# Substitutions in a nanobody against an Aliivibrio HPt domain-containing protein

The target was an HPt domain-containing protein from Aliivibrio.

Target sequence: MINIEMLDDMFGGDKEITQQLFELYLEENATTGDIILTQYESNDLSALFHTSHTLSGALGNLCEMDILPKIKEIEAAAKTENTPNKETIDTVIEGLNKIKEQMRNHLSS

Starting nanobody, numbered sequentially along the chain: QLQLVESGGGLVQAGGSMRLSCAASRNIFFFAMGWHRQAPGKQRELVAKISGDITNYADSVKGRFTISRDNTKNTVYLQMNSLKVEDTAVYYCAAIAEMLGTEKWGQGTQVTVSS

Here is the predicted structure of the unmutated complex.
């Protein structure tokens, strides 16, 4: 899950910056979970590597700590041309949905 | 999604000036903005970049080109002076949000410098 307090502290307590960042993230990543599933099902490991690499960096910058290790497992496997575990894929997709919900709830409050 | 639309390209004589514009479809607060160009048969190269107050230029354009932005219009500009035939290229606007690993490109605008 995103550590919103840590993000707000990074931005000097300016909650509008955090809100704008969440809006941008949701705009860019609305379908990232579906993209990962498609890449996994088609065994497109090159695409899966690039998607997981970008996502790992983004969530790290957003102070996410729970699913980030699972995303890095996908990235590492794809980098060496190995198929990640399905359980890891499912965990990441579920985590991305929870992160989207966390952000949407924050924007509504 | 962030969309970028370049304008202002065309034909200009050597020694002349031209200003390119890049209109963004949203605020660019989290984005570093840049201009790249690709001449026929060449690889695409960075021309100018602006991130916050910091600007960077390719050596080939220093002193002749200026990148700037207007935050009220969500627009980035490239002022090109003392144009040379070797400046002929398709010029692309780029936006990078490093926090999210997002990279967006415009469609490009042709600049042709005639002797």
């Amino acid at each position: 899950m995103i550590n919103i307090e840590m993000l707000d502290d990074m931005f000097g307590g300016d909650k509008e910056i955090t809100q704008q960042l969440f809006e941008l993230y949701l705009e860019e990543n609305a379908t990232t979970g579906d993209i990962i599933l498609t890449q996994y099902e088609s065994n497109d490991l090159s695409a899966l590597f690039h998607t997981s690499h970008t996502l790992s960096g983004a969530l790290g910058n957003l102070c996410e700590m729970d699913i980030l290790p699972k995303i890095k497992e996908i990235e590492a496997a794809a980098k060496t041309e190995n198929t990640p575990n399905k359980e890891t894929i499912d965990t990441v997709i579920e985590g991305l949905n929870k992160i989207k919900e966390q952000m949407r709830n924050h924007l509504s409050s | 999604q962030l969309q970028l639309v370049e304008s202002g390209g065309g034909l200009v004589q050597a020694g002349g000036s031209m200003r390119l514009s890049c209109a963004a479809s949203r605020n660019i607060f989290f984005f570093a903005m840049g201009w790249h160009r690709q001449a026929p048969g060449k690889q695409r190269e960075l021309v100018a970049k602006i991130s916050g107050d910091i600007t960077n230029y390719a050596d080939s354009v220093k002193g002749r080109f200026t990148i700037s932005r207007d935050n009220t219009k969500n627009t980035v500009y490239l002022q090109m002076n003392s144009l040379k035939v070797e400046d002929t290229a398709v010029y692309y606007c780029a936006a990078i949000a490093e926090m999210l690993g997002t990279e967006k490109w415009g469609q490009g605008t042709q600049v042709t410098v005639s002797s």

All structures and outcomes reported here were predicted by computation, not measured in experiments.

## The CDR3 and CDR1 loops

The first mutant carried L100→F in the binder's CDR3, where the leucine had rested against target L21, L24 and Y25. The substitution was likely a large setback. The mutant could not be placed reliably on the target, so no new contacts could be assigned. A rigid aromatic ring may have fitted poorly in a space that suited leucine.

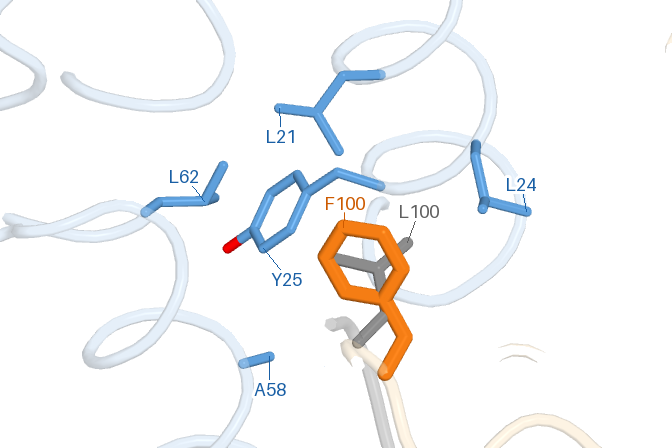
L100→F beside target L21, L24, Y25, A58 and L62, with the old side chain in gray, the new one in orange and target residues in blue. Throughout, dashed lines are the polar contacts of just the one model drawn; the text goes by what most predictions agree on, which may be fewer bonds.

In CDR1, N27→H and F29→V replaced an asparagine that had grazed target Q20 and a phenylalanine that had lain against target I17. Applied to the starting design, the pair was predicted to be highly detrimental to binding. No dependable binding geometry emerged. The smaller valine may have given up useful nonpolar contact, but its effect could not be separated from the histidine's.

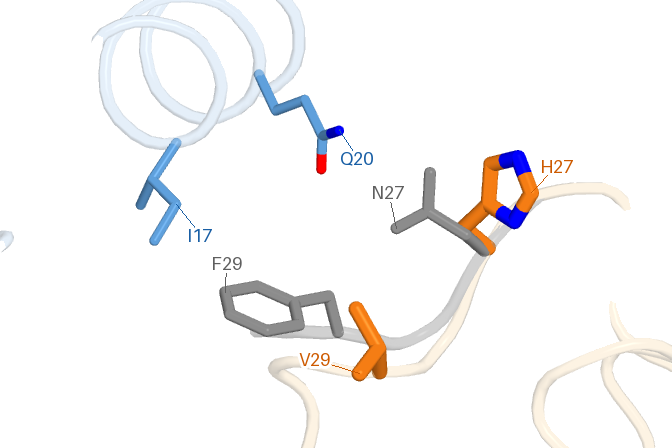
N27→H and F29→V near target I17 and Q20, with the mutant overlaid on the starting design's pose.

G101→Y added a side chain in CDR3, where the glycine had only brushed target T54. The predicted consequence for complex formation was a gain, and the mutant became the incumbent, the design on which subsequent substitutions were made. The tyrosine lay against target T54 and G57, while binder L100 gained contact with target L62 and binder Q1 with target E28. Lacking a side chain, target G57 probably left an open stretch of helix that a ring could cover.

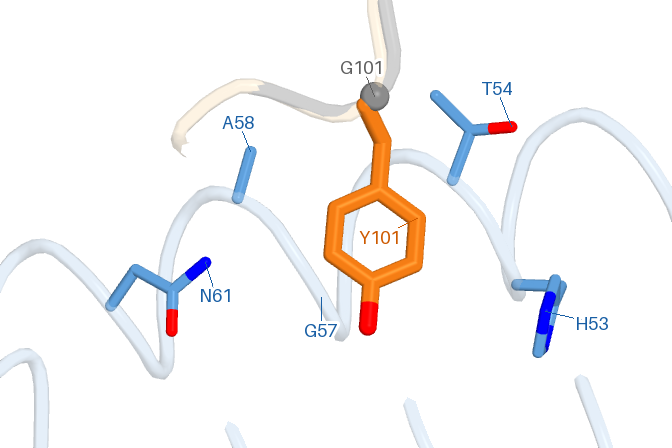
G101→Y beside target H53, T54, G57, A58 and N61.

The next mutant combined F31→H in CDR1 with M99→Y in CDR3. Binder F31 had touched target L24, and binder M99 had sat among target F11, L21 and N61, with a backbone hydrogen bond to N61. The computed outcome was a large loss of binding relative to the incumbent. The modelled complex was too uncertain to interpret. Both substitutions brought polar groups to a mostly nonpolar surface, and either could have been responsible.

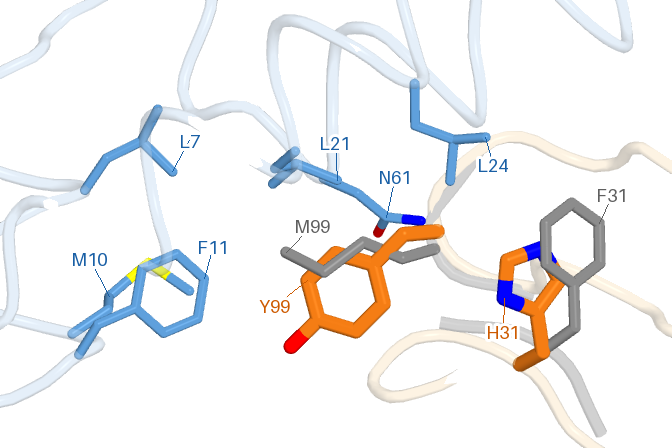
M99→Y and F31→H near target L7, M10, F11, L21, L24 and N61.

F30→L in CDR1 was paired with A97→N in CDR3. The phenylalanine had covered target I17, Q20, L21 and L24, whereas the alanine had scarcely reached L24. Together the substitutions were likely an improvement, and both were carried forward. Binder L30 kept target Q20 and L21, and binder N97 met target L24. Elsewhere, binder Q1 and L2 lost contact with target E28, as did binder R26 with target L24. These contacts did not readily explain the gain, and neither substitution could be credited alone.

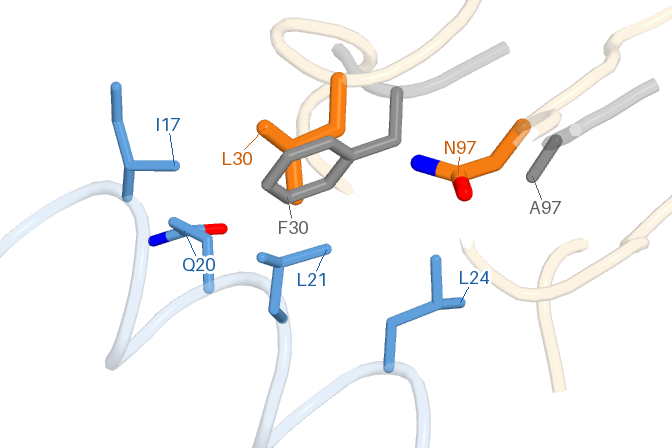
F30→L and A97→N beside target I17, Q20, L21 and L24.

## CDR3 and the nonpolar surface around target L21

M99→F replaced the binder methionine that had contacted target F11, L21 and N61. In the incumbent, this substitution was predicted to be neutral for binding, and it was not retained. The phenylalanine preserved those contacts and the backbone hydrogen bond, and extended to target L7, M10 and L62. Binder Q1 also regained target E28. The wider footprint brought no evident benefit, perhaps because methionine already covered the part of the patch that mattered.

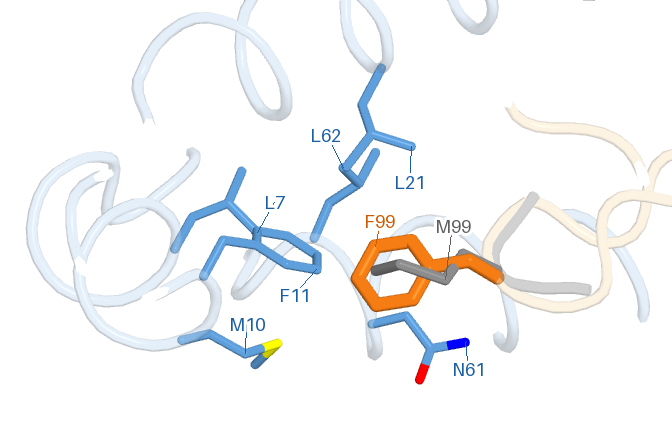
M99→F among target L7, M10, F11, L21, N61 and L62.

M99→Q exchanged the same methionine for a polar residue of similar length. For complex formation, the expected consequence was a loss. The glutamine kept the backbone hydrogen bond to target N61, but no longer packed against target F11, L21 or N61. An amide is costly to remove from water, which suggested that this position needed a nonpolar side chain in addition to its backbone bond.

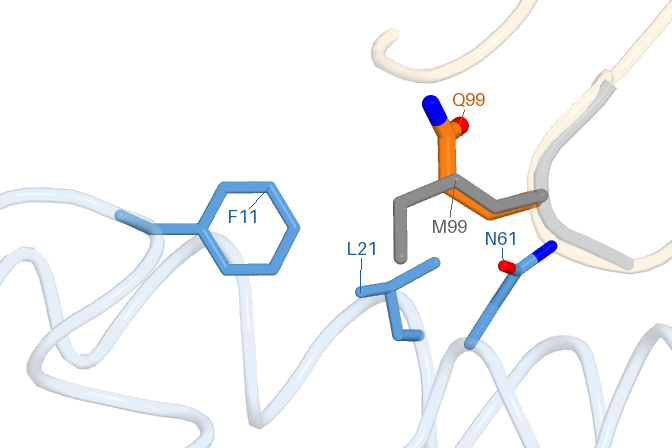
M99→Q beside target F11, L21 and N61.

N97→L and L100→F were made together in CDR3, where the asparagine had touched target L24 and the leucine had nestled among target L21, L24, Y25 and L62. The modelled outcome was a large loss of binding. Both new residues kept these partners, and F100 added target A58. Binder R26 gained target L24 and a salt bridge to target E23, while binder L30 lost target Q20. The contacts did not account for the result, although strain from accommodating the ring was one possibility.

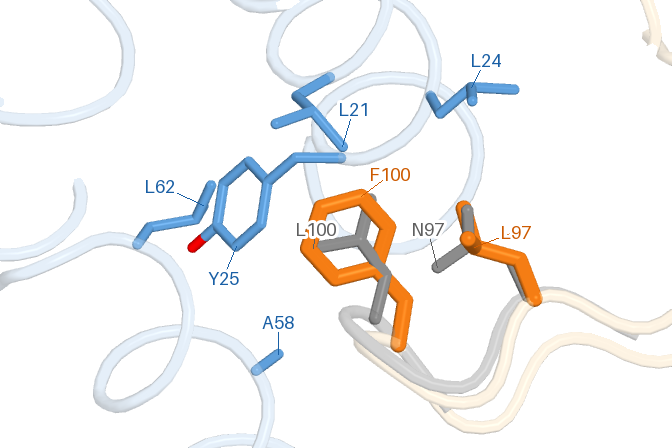
L100→F and N97→L near target L21, L24, Y25, A58 and L62.

## The helical face from target Q20 to E28

R26→H and N27→L altered neighbouring CDR1 residues. The arginine had formed a salt bridge with target E27, and the asparagine a hydrogen bond with target Q20. The pair was likely a setback. H26 made no persistent contact, and L27 leaned on target Q20 without hydrogen bonding. The loss of these polar interactions probably outweighed new contacts between binder L30 and target I17 and between binder Y101 and target A58.

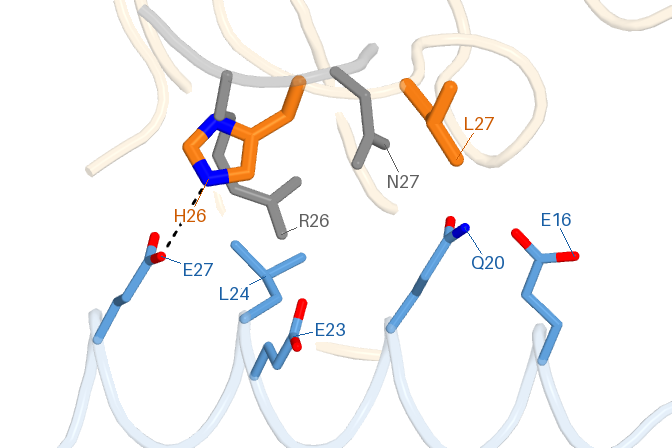
R26→H and N27→L near target E16, Q20, E23, L24 and E27.

T102→L replaced a CDR3 threonine that had rested on target E28. Applied to the incumbent, it was predicted to be beneficial for binding, and this mutant became the new incumbent. The leucine spanned target L24 and E28, while binder N97 gave up its contact with L24. Binder Q1 and L2 formed hydrogen bonds to target E28, and Q1 also packed against it. The larger nonpolar side chain plausibly covered target L24 better and helped the binder's N-terminus settle.

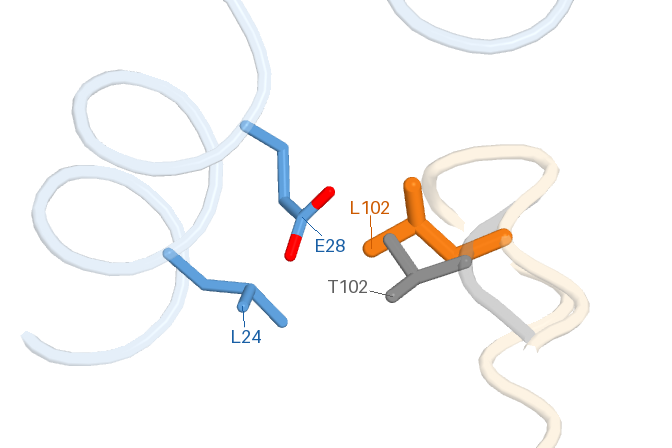
T102→L beside target L24 and E28.

F29→V was combined with M99→L. In the incumbent, binder F29 had lain against target Q20, and binder M99 against target F11, L21 and N61. The substitutions made no appreciable difference to predicted complex formation and were not kept. V29 only skimmed target Q20, whereas L99 reproduced the methionine's contacts, including the backbone bond. Leucine seemed an adequate replacement and the ring at position 29 dispensable here, although opposing effects could have cancelled.

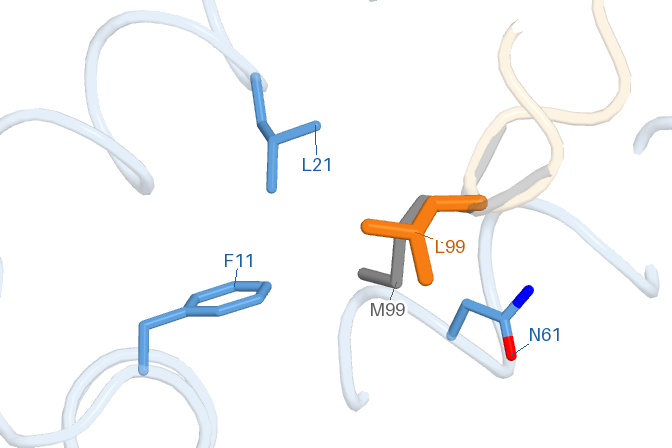
M99→L beside target F11, L21 and N61.

L30→S put a small polar residue in CDR1, where the leucine had contacted target Q20, L21 and L24. The predicted outcome was a large loss of binding. The serine made only glancing contact with target Q20 and L24, and binder Q1 lost its hydrogen bond to the backbone of target E28. Serine was probably too short and too polar to cover the target's leucines.

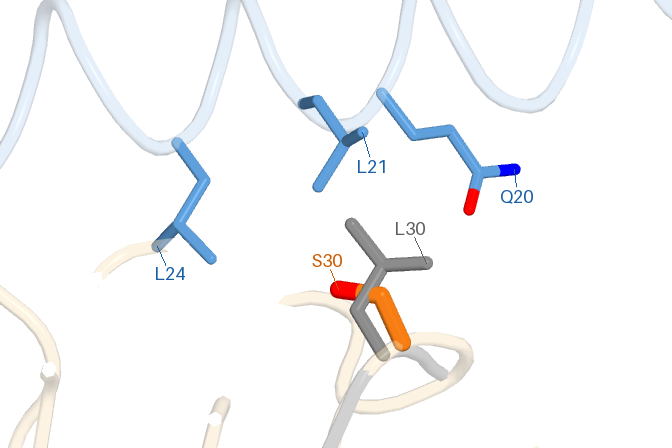
L30→S beside target Q20, L21 and L24.

L30→D replaced the same binder leucine with a negatively charged residue. This was likely a setback. The aspartate hardly reached target Q20 and left target L21 and L24 untouched. Binder N97 regained target L24, while binder R26 lost it. Missing nonpolar packing was again the probable cause, though the contacts did not clearly explain why aspartate cost less than serine.

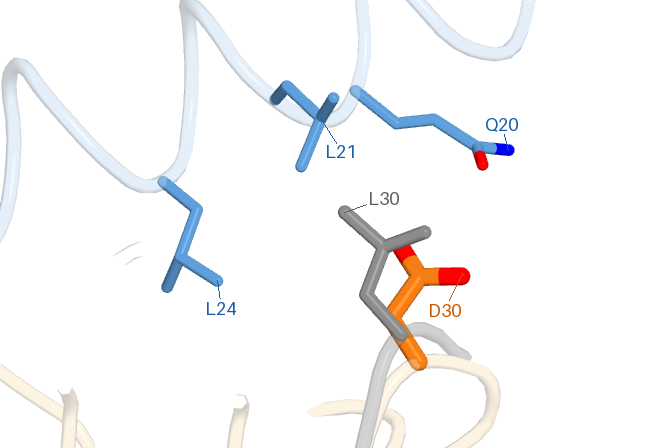
L30→D beside target Q20, L21 and L24.

## The centre and rim of the interface

L100→F was tested alone in the incumbent that now held L30, N97, Y101 and L102. Binder L100 had contacted target L21, L24, Y25 and L62. In this setting, the substitution was predicted to be detrimental to binding. The ring added target A58, and binder N27 gained a hydrogen bond to target Q20. However, binder Q1 and L2 lost their hydrogen bonds to target E28, and binder R26 left target L24. Extra bulk at the centre may have displaced the rim.

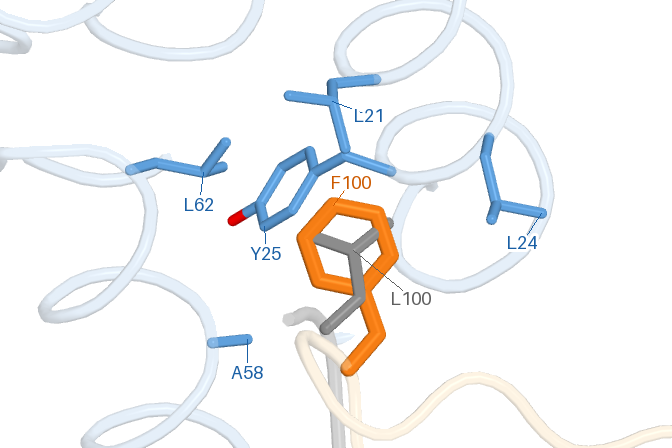
L100→F among target L21, L24, Y25, A58 and L62.

R26→K and F29→H were made in CDR1. The arginine had lain on target L24 while forming its salt bridge with target E27, and the phenylalanine had touched target Q20. The computed effect on complex formation was a loss. K26 kept the salt bridge but packed against E27 instead of L24, and H29 added a hydrogen bond to its contact with Q20. Binder L30 also lost target L24. Reduced coverage of that leucine was a plausible cause, though neither substitution was isolated.

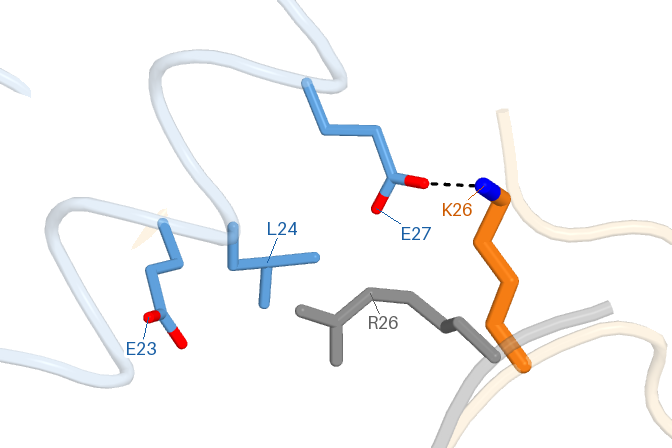
R26→K beside target E23, L24 and E27.

M99→I and Y101→R changed the CDR3 residues that had covered target F11, L21 and N61, and target T54 and G57, respectively. The outcome was no real change in predicted binding, and the incumbent stayed. I99 retained target F11, L21 and the backbone bond to N61, while R101 lay across target G57 and A58. Binder E98 gained a backbone hydrogen bond to target N61. The long arginine side chain may have covered the helix much as tyrosine had.

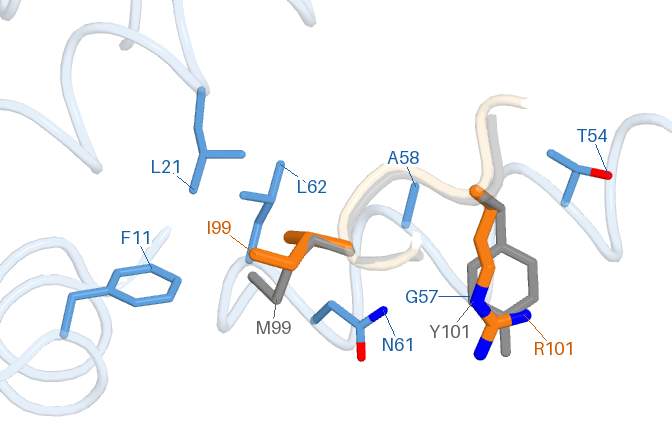
M99→I and Y101→R near target F11, L21, T54, G57, A58, N61 and L62.

L100→I and L102→I replaced two CDR3 leucines with their isomer. The former had contacted target L21, L24, Y25 and L62, and the latter target L24 and E28. The pair was likely a setback. I100 traded target L21 for A58, I102 kept its partners, and binder Q1 and L2 disengaged from target E28. Because size and polarity were essentially unchanged, branching closer to the backbone probably impaired the fit at one or both positions.

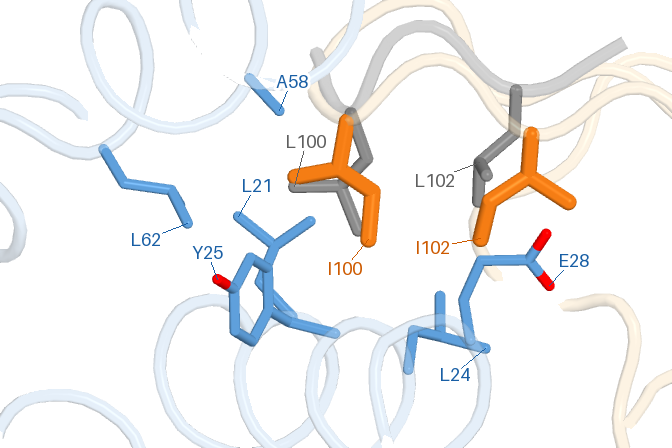
L100→I and L102→I near target L21, L24, Y25, E28, A58 and L62.

## The whole interface

The best design overall carried F30→L, A97→N, G101→Y and T102→L. It was predicted to bind far better than the starting nanobody, and its interface was modelled with confidence.

Final sequence: QLQLVESGGGLVQAGGSMRLSCAASRNIFLFAMGWHRQAPGKQRELVAKISGDITNYADSVKGRFTISRDNTKNTVYLQMNSLKVEDTAVYYCAAINEMLYLEKWGQGTQVTVSS

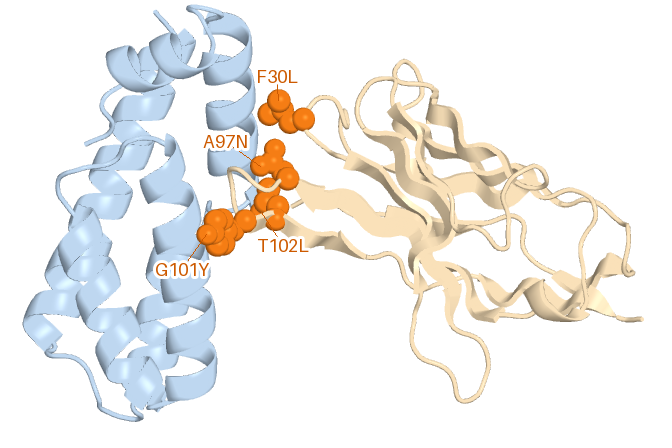
The final complex, with the target in pale blue, the binder in pale orange and the side chains that differ from the start as orange spheres.

The predictions favored a binder that covered target L21, L24 and their neighbours with well-fitting nonpolar side chains. Leucine was the preferred residue at binder positions 100 and 102, and at position 30, where it had arrived together with N97. Binder F31 also lay on target L24. Position 99 accepted methionine or phenylalanine and, in double mutants, leucine or isoleucine, each keeping the backbone bond to target N61. At position 101, tyrosine over target G57 outperformed glycine, and arginine appeared tolerable.

At the rim, the favored design kept salt bridges from binder R26 to target E27 and from binder K104, which was never varied, to target E28, along with hydrogen bonds from its N-terminus to E28. The predictions argued against serine or aspartate at binder position 30, glutamine at 99 and phenylalanine at 100. They also disfavored paired isoleucines at 100 and 102, and the double mutants that altered binder R26, N27 or F31. Across this surface, they favored side chains of suitable shape and polarity over those that merely touched more of the target.